# Nanobody variants against an orphan protein from Pseudoalteromonas tunicata

Target, the Pseudoalteromonas tunicata orphan protein: MIYFGEKSMVTLIITNFTTGKKSRSTLNKTFEKAEAVIKRRLDKLAQNNNRFDAVVYGDGQQIGFTESDF

Starting nanobody, numbered sequentially along the chain: QVQLQESGGGLVQAGGSLRLSCAASGRISFFKTAGWYRQAPGKERELVATITFFGKEKYADSVRGRFTIARDNAKNTVYLQMNSLNPEDTAVYYCNAKRPGPDFRSEEDYWGQGTQVTVSS

Backbone model:
Amino acid sequence: MIYFGEKSMVTLIITNFTTGKKSRSTLNKTFEKAEAVIKRRLDKLAQNNNRFDAVVYGDGQQIGFTESDF
Amino acid sequence: QVQLQESGGGLVQAGGSLRLSCAASGRISFFKTAGWYRQAPGKERELVATITFFGKEKYADSVRGRFTIARDNAKNTVYLQMNSLNPEDTAVYYCNAKRPGPDFRSEEDYWGQGTQVTVSS
């Protein structure tokens, strides 16, 4: 089993196709704590009928989401 | 190039417990959805449980209250705690994981090789 190093930083990049805006947020949180904040933000965008791509970087890994994942 | 490796299967007495694990290896992104499916002889593969990246859980009615799915996103690992097992739970259990495709609008499915769970009476 390979352990990832501990990092207190998670980056969220959102490309909002409905508004045409792109944003980058850096959260000085553990990955576990950042998940709740990220979920709340993306849920809100999807509830407001935005179409978007979101990339979350943390612990040397990344994951992508769209509005259809919420 | 993602490979899923299952562990924790085996033979157990009715009423017993097992914990299955599924870990991804190779170059990985986090998975959007991961879960467990099972297939008994002569039957179709059926959903057992899934969990999303943000922790939304789904269960088959036949296992609700007895099985618990959990995830460790940092380790890209999914667990299935199986309690109060009965012979009807005997099956090959398969790990499944879905990650976003290159354009985020498609999904890539990955399957493990399966692990046998046998519950004796």

Every structure and effect on binding described here comes from computation, not experiment.

## The CDR1 and CDR2 aromatics

F30Y with T33E versus the starting sequence is a tie in predicted binding. In CDR1, F30 rests against target F31, Q61 and I63, while Y30 keeps F31 and Q61 but loses I63. Neither T33 nor E33 holds a steady contact with the target. The starting sequence remains the parent sequence.

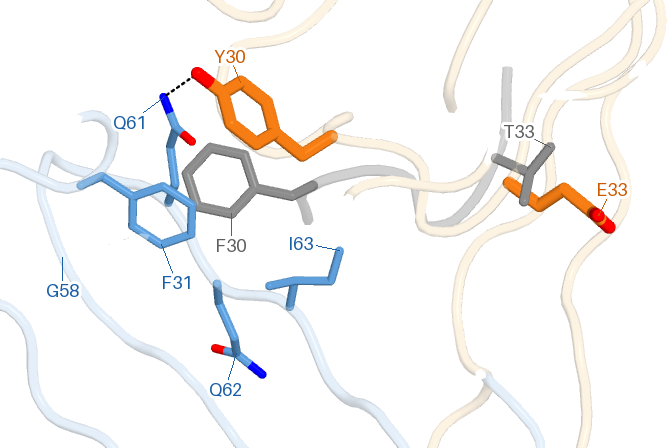
F30Y and T33E with target F31, Q61 and I63, showing old side chains in gray, new ones in orange and target residues in blue. Only one of the repeated predictions is pictured each time, with dashes for its possible hydrogen bonds; a bond that most other predictions lack is treated as absent in the text.

If F53H and F54Y were made, binding would probably be compromised. In CDR2, F53 lies against target F31, E35, I63 and F65, and F54 against E35, I38, K39, F65 and F70. Both replacements are more polar and may suit this largely hydrophobic surface less well, though the variant cannot be placed reliably. Neither is kept.

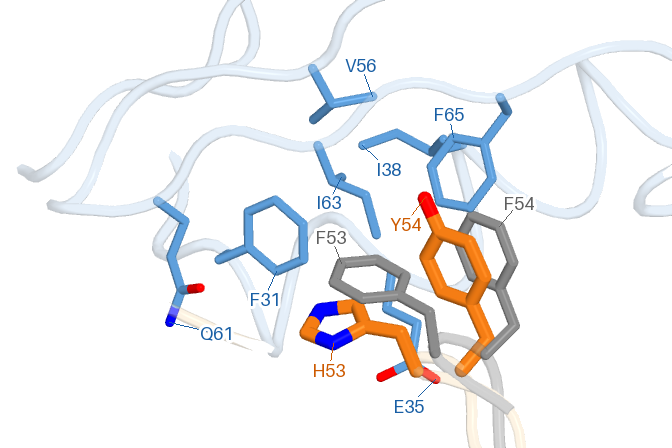
F53H and F54Y with target F31, E35, I38 and F65.

F54W with R105K appears detrimental to predicted binding and is dropped. In CDR3, R105 forms salt bridges with target D53 and E67, hydrogen-bonds to the F52 backbone and leans on T66, despite the like charge of R51 nearby. Lysine keeps the charge but has fewer hydrogen-bond donors, while tryptophan enlarges the ring at 54. With the pose uncertain, either could be responsible.

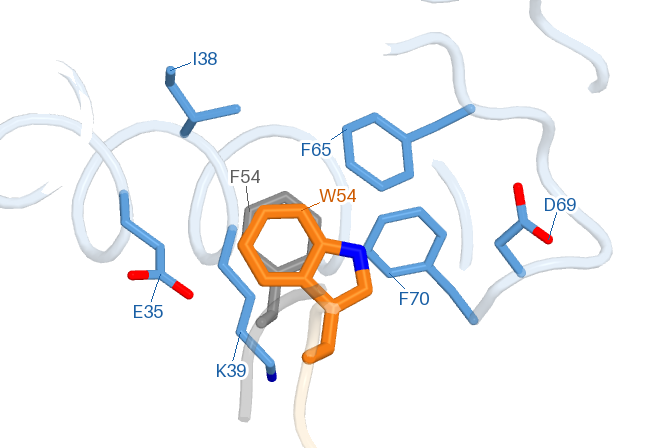
F54W with target E35, I38, K39, F65 and F70.

## CDR3 along the target strand, and its flanks

With F53R, R99Y, P100T and F104P, predicted binding improves. R53 gives up target I63 and F65 but keeps F31 and gains a salt bridge to E35. Y99 hydrogen-bonds to the target Q62 backbone, where R99 had no steady partner. T100 retains proline's contact with target G64 and adds a backbone-to-backbone hydrogen bond, plausibly because threonine has the amide hydrogen that proline lacks.

P104 keeps the phenylalanine's contacts with target D53, V55 and G64 and adds F65, while binder P102 now meets target Q62. Closer pairing with this strand may explain the gain, but no edit is isolated. All four enter the parent sequence.

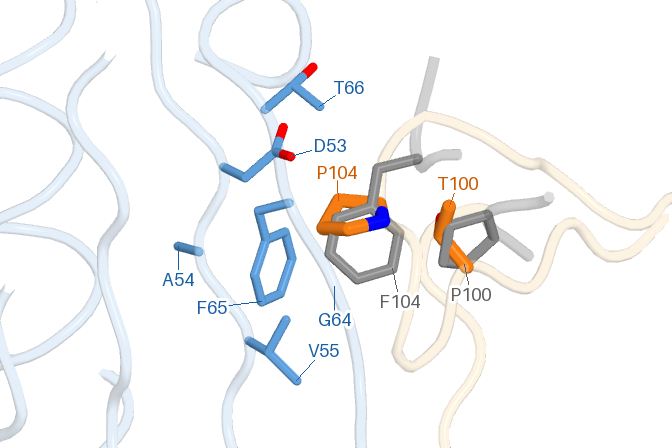
F104P and P100T with target D53, V55, G64 and F65.

F30W, R53L, F54D and R105D versus the parent sequence gives a large predicted advantage to the parent, which stays. The variant has no dependable pose. W30 adds bulk beside target F31, L53 cannot form the salt bridge to target E35, D54 replaces a hydrophobic ring with a charge, and D105 would probably repel target D53 and E67.

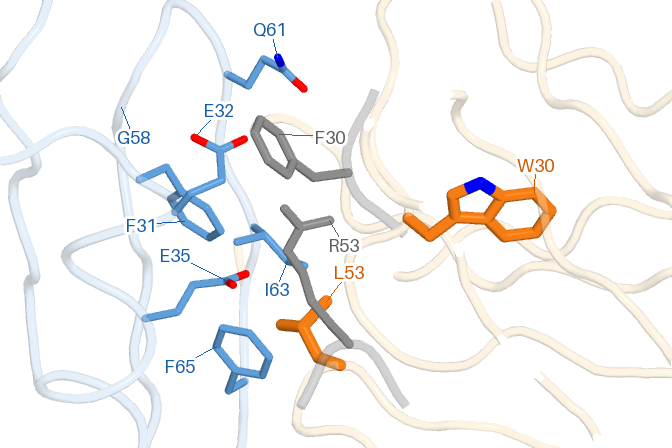
F30W and R53L, laid onto the earlier design's pose, with target F31, E35 and I63.

If F54Y and G101N were made, binding would probably suffer, so both are set aside. G101 only grazes target V55, I63 and G64, but may give the loop a shape that asparagine disturbs. Tyrosine adds a hydroxyl to the ring that meets target F65 and F70. The variant's placement is too uncertain to confirm either explanation.

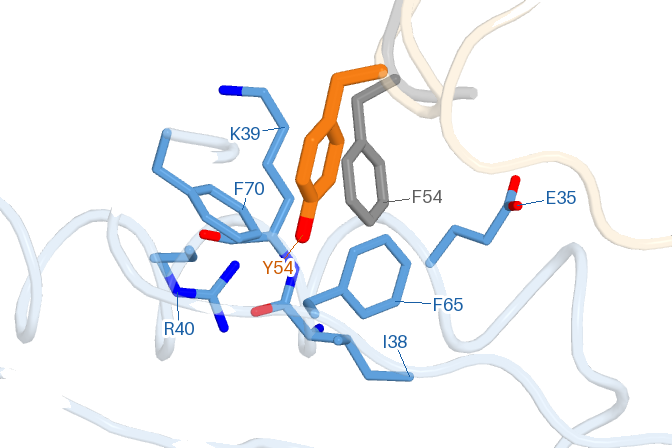
F54Y, laid onto the earlier design's pose, with target E35, K39, F65 and F70.

F30R with R105N appears severely detrimental to predicted binding and is discarded. R30 puts a charge where a ring covered target F31 and I63, and the short, neutral N105 cannot form salt bridges with target D53 and E67. Both are plausible costs, though no trustworthy pose emerges.

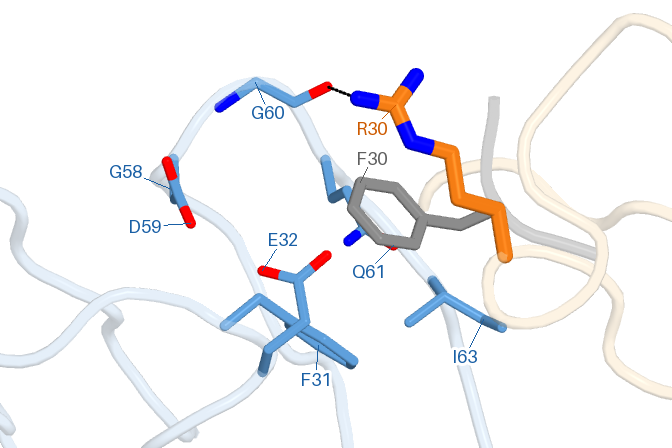
F30R with target F31, Q61 and I63.

With K32Q and P102L, modelled binding worsens, and the parent sequence stands. In CDR1, K32 touches target F65 and forms a salt bridge with D69. Q32 keeps F65, reaches I63 and hydrogen-bonds to D69 and the G64 backbone, while binder R53 gains target F65. L102 meets target Q62 as proline did. The new contacts may not repay the lost charge pair, or the loop may miss proline's rigidity.

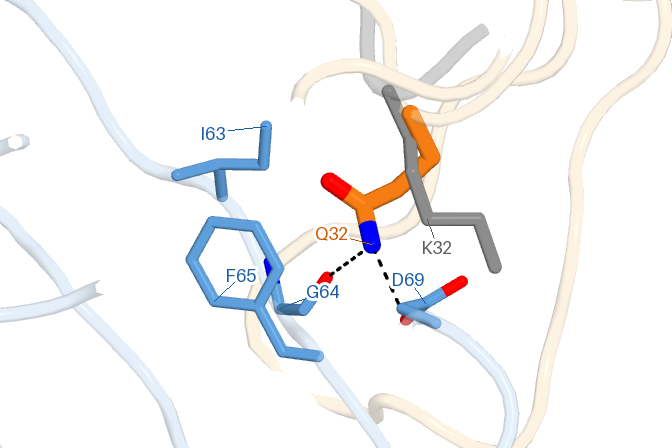
K32Q with target I63, G64, F65 and D69.

## The tip of CDR3

P102T with R105T versus the parent sequence strongly favors the parent in predicted binding. T102 removes the proline ring beside target Q62, and T105 has neither the reach nor the charge to pair with target D53 and E67. No reliable arrangement is found, and the edits are dropped.

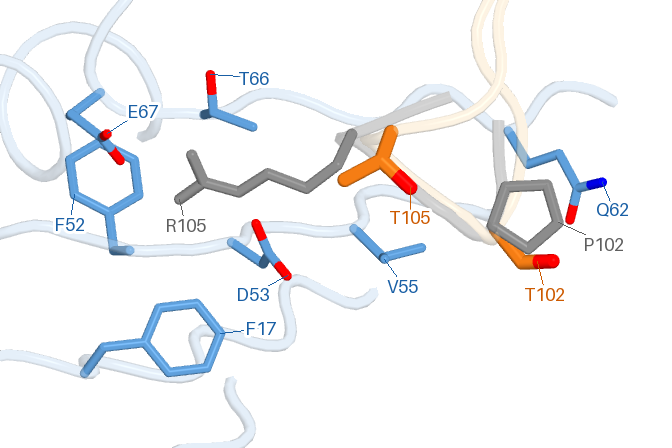
R105T and P102T with target D53, Q62, T66 and E67.

If G101L and R105Q were made, binding would probably be badly compromised, so neither is carried forward. Glutamine can donate hydrogen bonds but offers no charge to target D53 and E67, and leucine may crowd the strand around target G64. The pose is unresolved, leaving both as inferences.

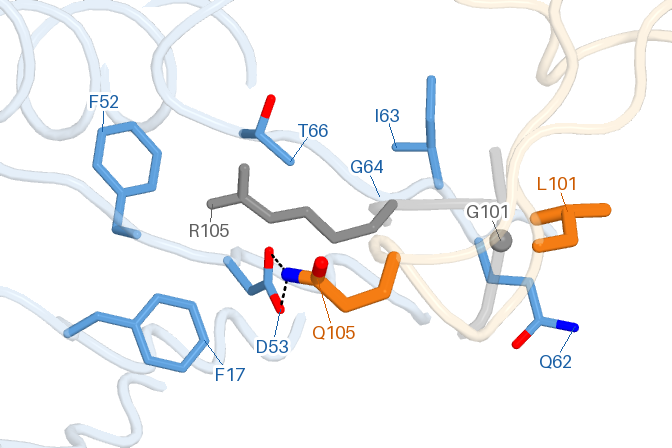
R105Q and G101L with target D53, I63, G64 and T66.

Y99K with T100N appears harmful to predicted binding. K99 loses the hydrogen bond to the target Q62 backbone and finds no steady partner. N100 still touches and hydrogen-bonds to target G64, but the backbone-to-backbone pairing is gone. Binder K32 and P104 also lose target F65, suggesting a wider loosening. Y99 and T100 stay.

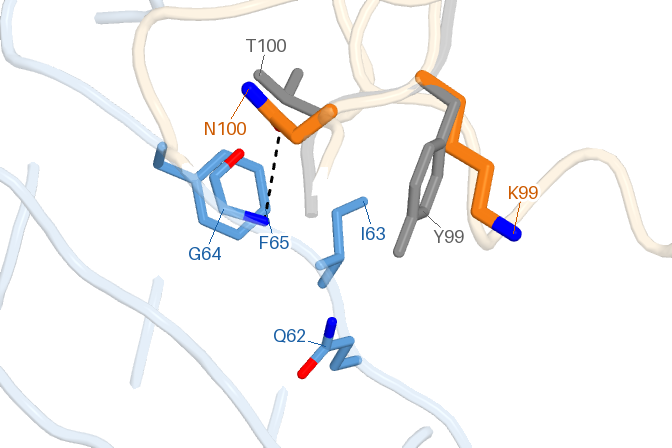
T100N and Y99K with target Q62, G64 and F65.

With Y99H and R105N, predicted binding worsens sharply, and the parent sequence is retained. The shorter histidine may not reach the target Q62 backbone, and asparagine again removes the charge facing target D53 and E67. The variant cannot be positioned with confidence.

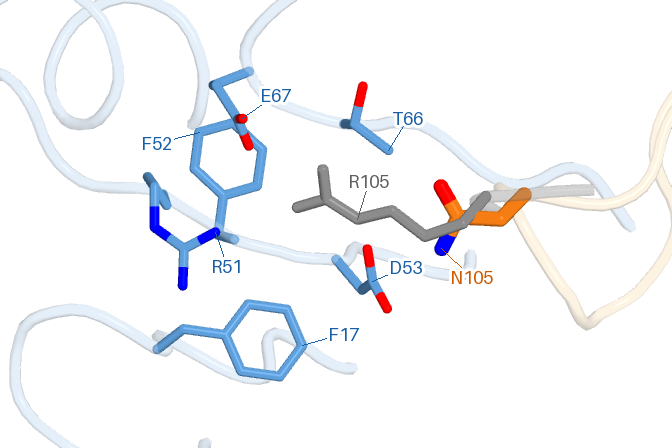
R105N with target F52, D53, T66 and E67.

## The helix face and neighboring loops

F30Y with S106V versus the parent sequence gives the predicted advantage to the variant, and both edits are adopted. Y30 keeps target F31 and I63, trades Q61 for E35 and F65, and hydrogen-bonds to E35. Position 106 in CDR3 has no steady target contact before or after. Tyrosine seems suited to a hydrophobic patch with an acidic rim, but it only tied alongside T33E, so the gain may depend on the intervening edits or on V106.

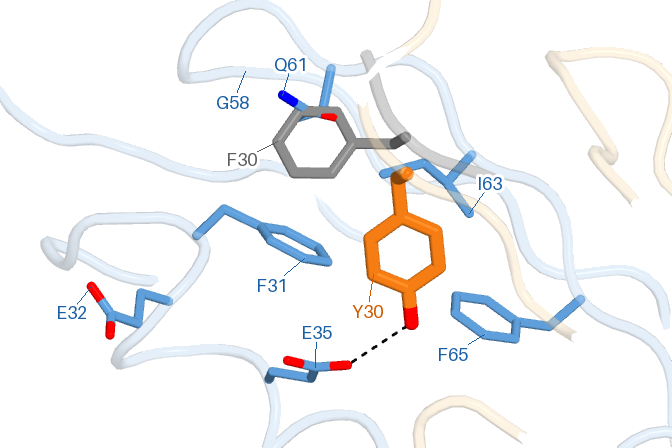
F30Y with target F31, E35, I63 and F65.

If S29T, Y99F, G101D and R105K were made, binding would probably be greatly weakened. In the parent sequence, S29 hydrogen-bonds to target Q61, Y99 to the Q62 backbone, and G101 pairs backbones with G64. T29 adds a methyl, F99 lacks the hydroxyl, D101 may strain the loop, and K105 may not reproduce arginine's network. Without a credible pose these effects cannot be separated, and none of the edits is kept.

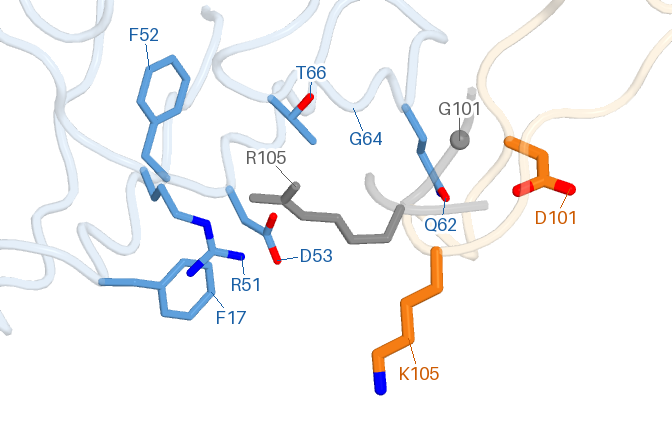
R105K and G101D, laid onto the earlier design's pose, with target F52, D53, Q62 and G64.

K32Y with F54Y appears highly detrimental to predicted binding and is rejected. Y32 cannot replace the salt bridge to target D69 and may lose lysine's hydrogen bond to the G64 backbone. Y54 again brings a hydroxyl toward target F65 and F70, though the variant's binding mode is unclear.

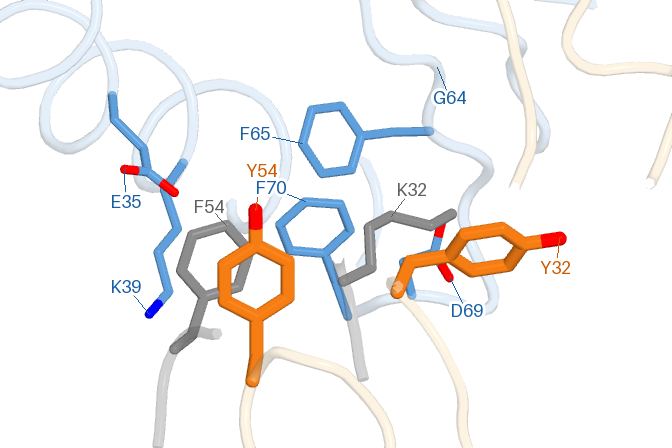
F54Y and K32Y with target G64, F65, D69 and F70.

With A34L and T52L, predicted binding improves, and both join the parent sequence. In CDR2, L52 reaches target D69, where threonine had no steady contact. Position 34 has none either way, so any effect there is probably indirect. Binder R27 gains a salt bridge and Y30 a hydrogen bond to target E32. Binder K32 gains a hydrogen bond to target S68 but loses its close packing with F65 and D69, and binder S29 releases target Q61. The leucines may reseat the loops, but neither can be credited alone.

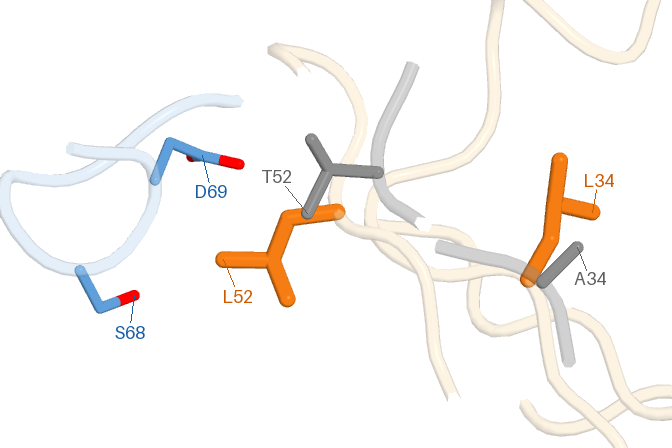
T52L and A34L with target S68 and D69.

G101H with R105N versus the parent sequence leaves the parent far ahead in predicted binding. Histidine adds bulk where glycine pairs with the target G64 backbone, and asparagine forfeits the salt bridges to target D53 and E67. The pose is again uncertain, and both edits are dropped.

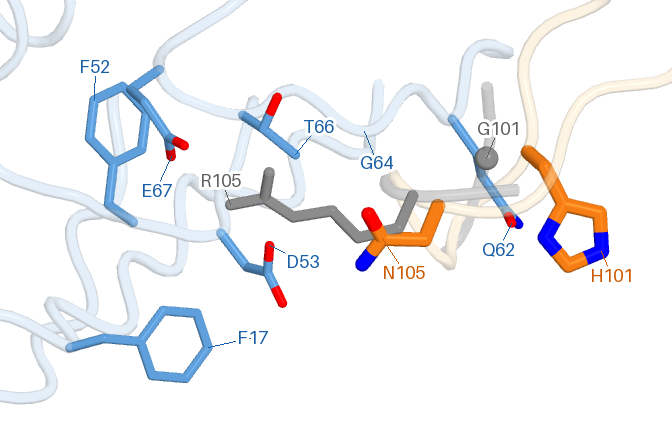
R105N and G101H with target D53, G64, T66 and E67.

## What the target wants

The best design carries F30Y, A34L, T52L, F53R, R99Y, P100T, F104P and S106V. It is predicted to bind far better than the start, with a moderately confident interface.

Final sequence: QVQLQESGGGLVQAGGSLRLSCAASGRISYFKTLGWYRQAPGKERELVATILRFGKEKYADSVRGRFTIARDNAKNTVYLQMNSLNPEDTAVYYCNAKYTGPDPRVEEDYWGQGTQVTVSS

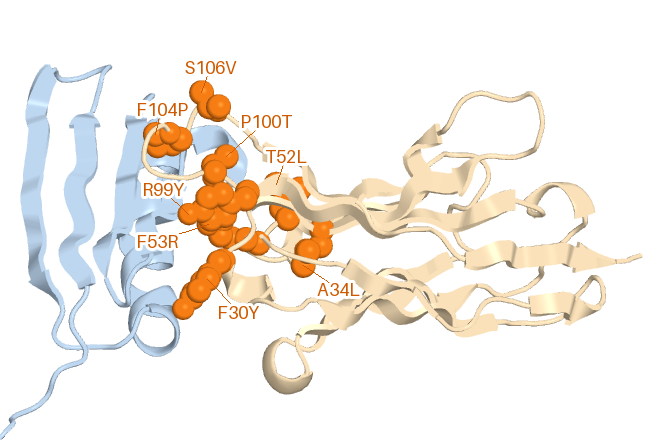
The whole final complex, with the target pale blue, the binder pale orange and side chains that differ from the start as orange spheres.

The predictions favor a CDR3 that follows the target's strand: Y99 bonding to the Q62 backbone, T100 and G101 pairing backbones with G64, and compact prolines at 102 and 104 against Q62 and the V55 and F65 surface.

They also favor positive side chains facing the target's acids: R105 at D53 and E67, R27 at E32, and K32 and R53 at D69, where R53 now sits instead of at E35. Aromatic rings cover the hydrophobic patches, with Y30 on target F31 and I63, and F54 on target F65 and F70. Binder L52 adds contact with target D69.

The predictions argue against replacing binder R105, even with lysine, altering F54, giving position 101 a side chain, or removing the charge at 32. Every variant with one of these edits fares worse, though each also carries other edits, so the individual costs remain inferred.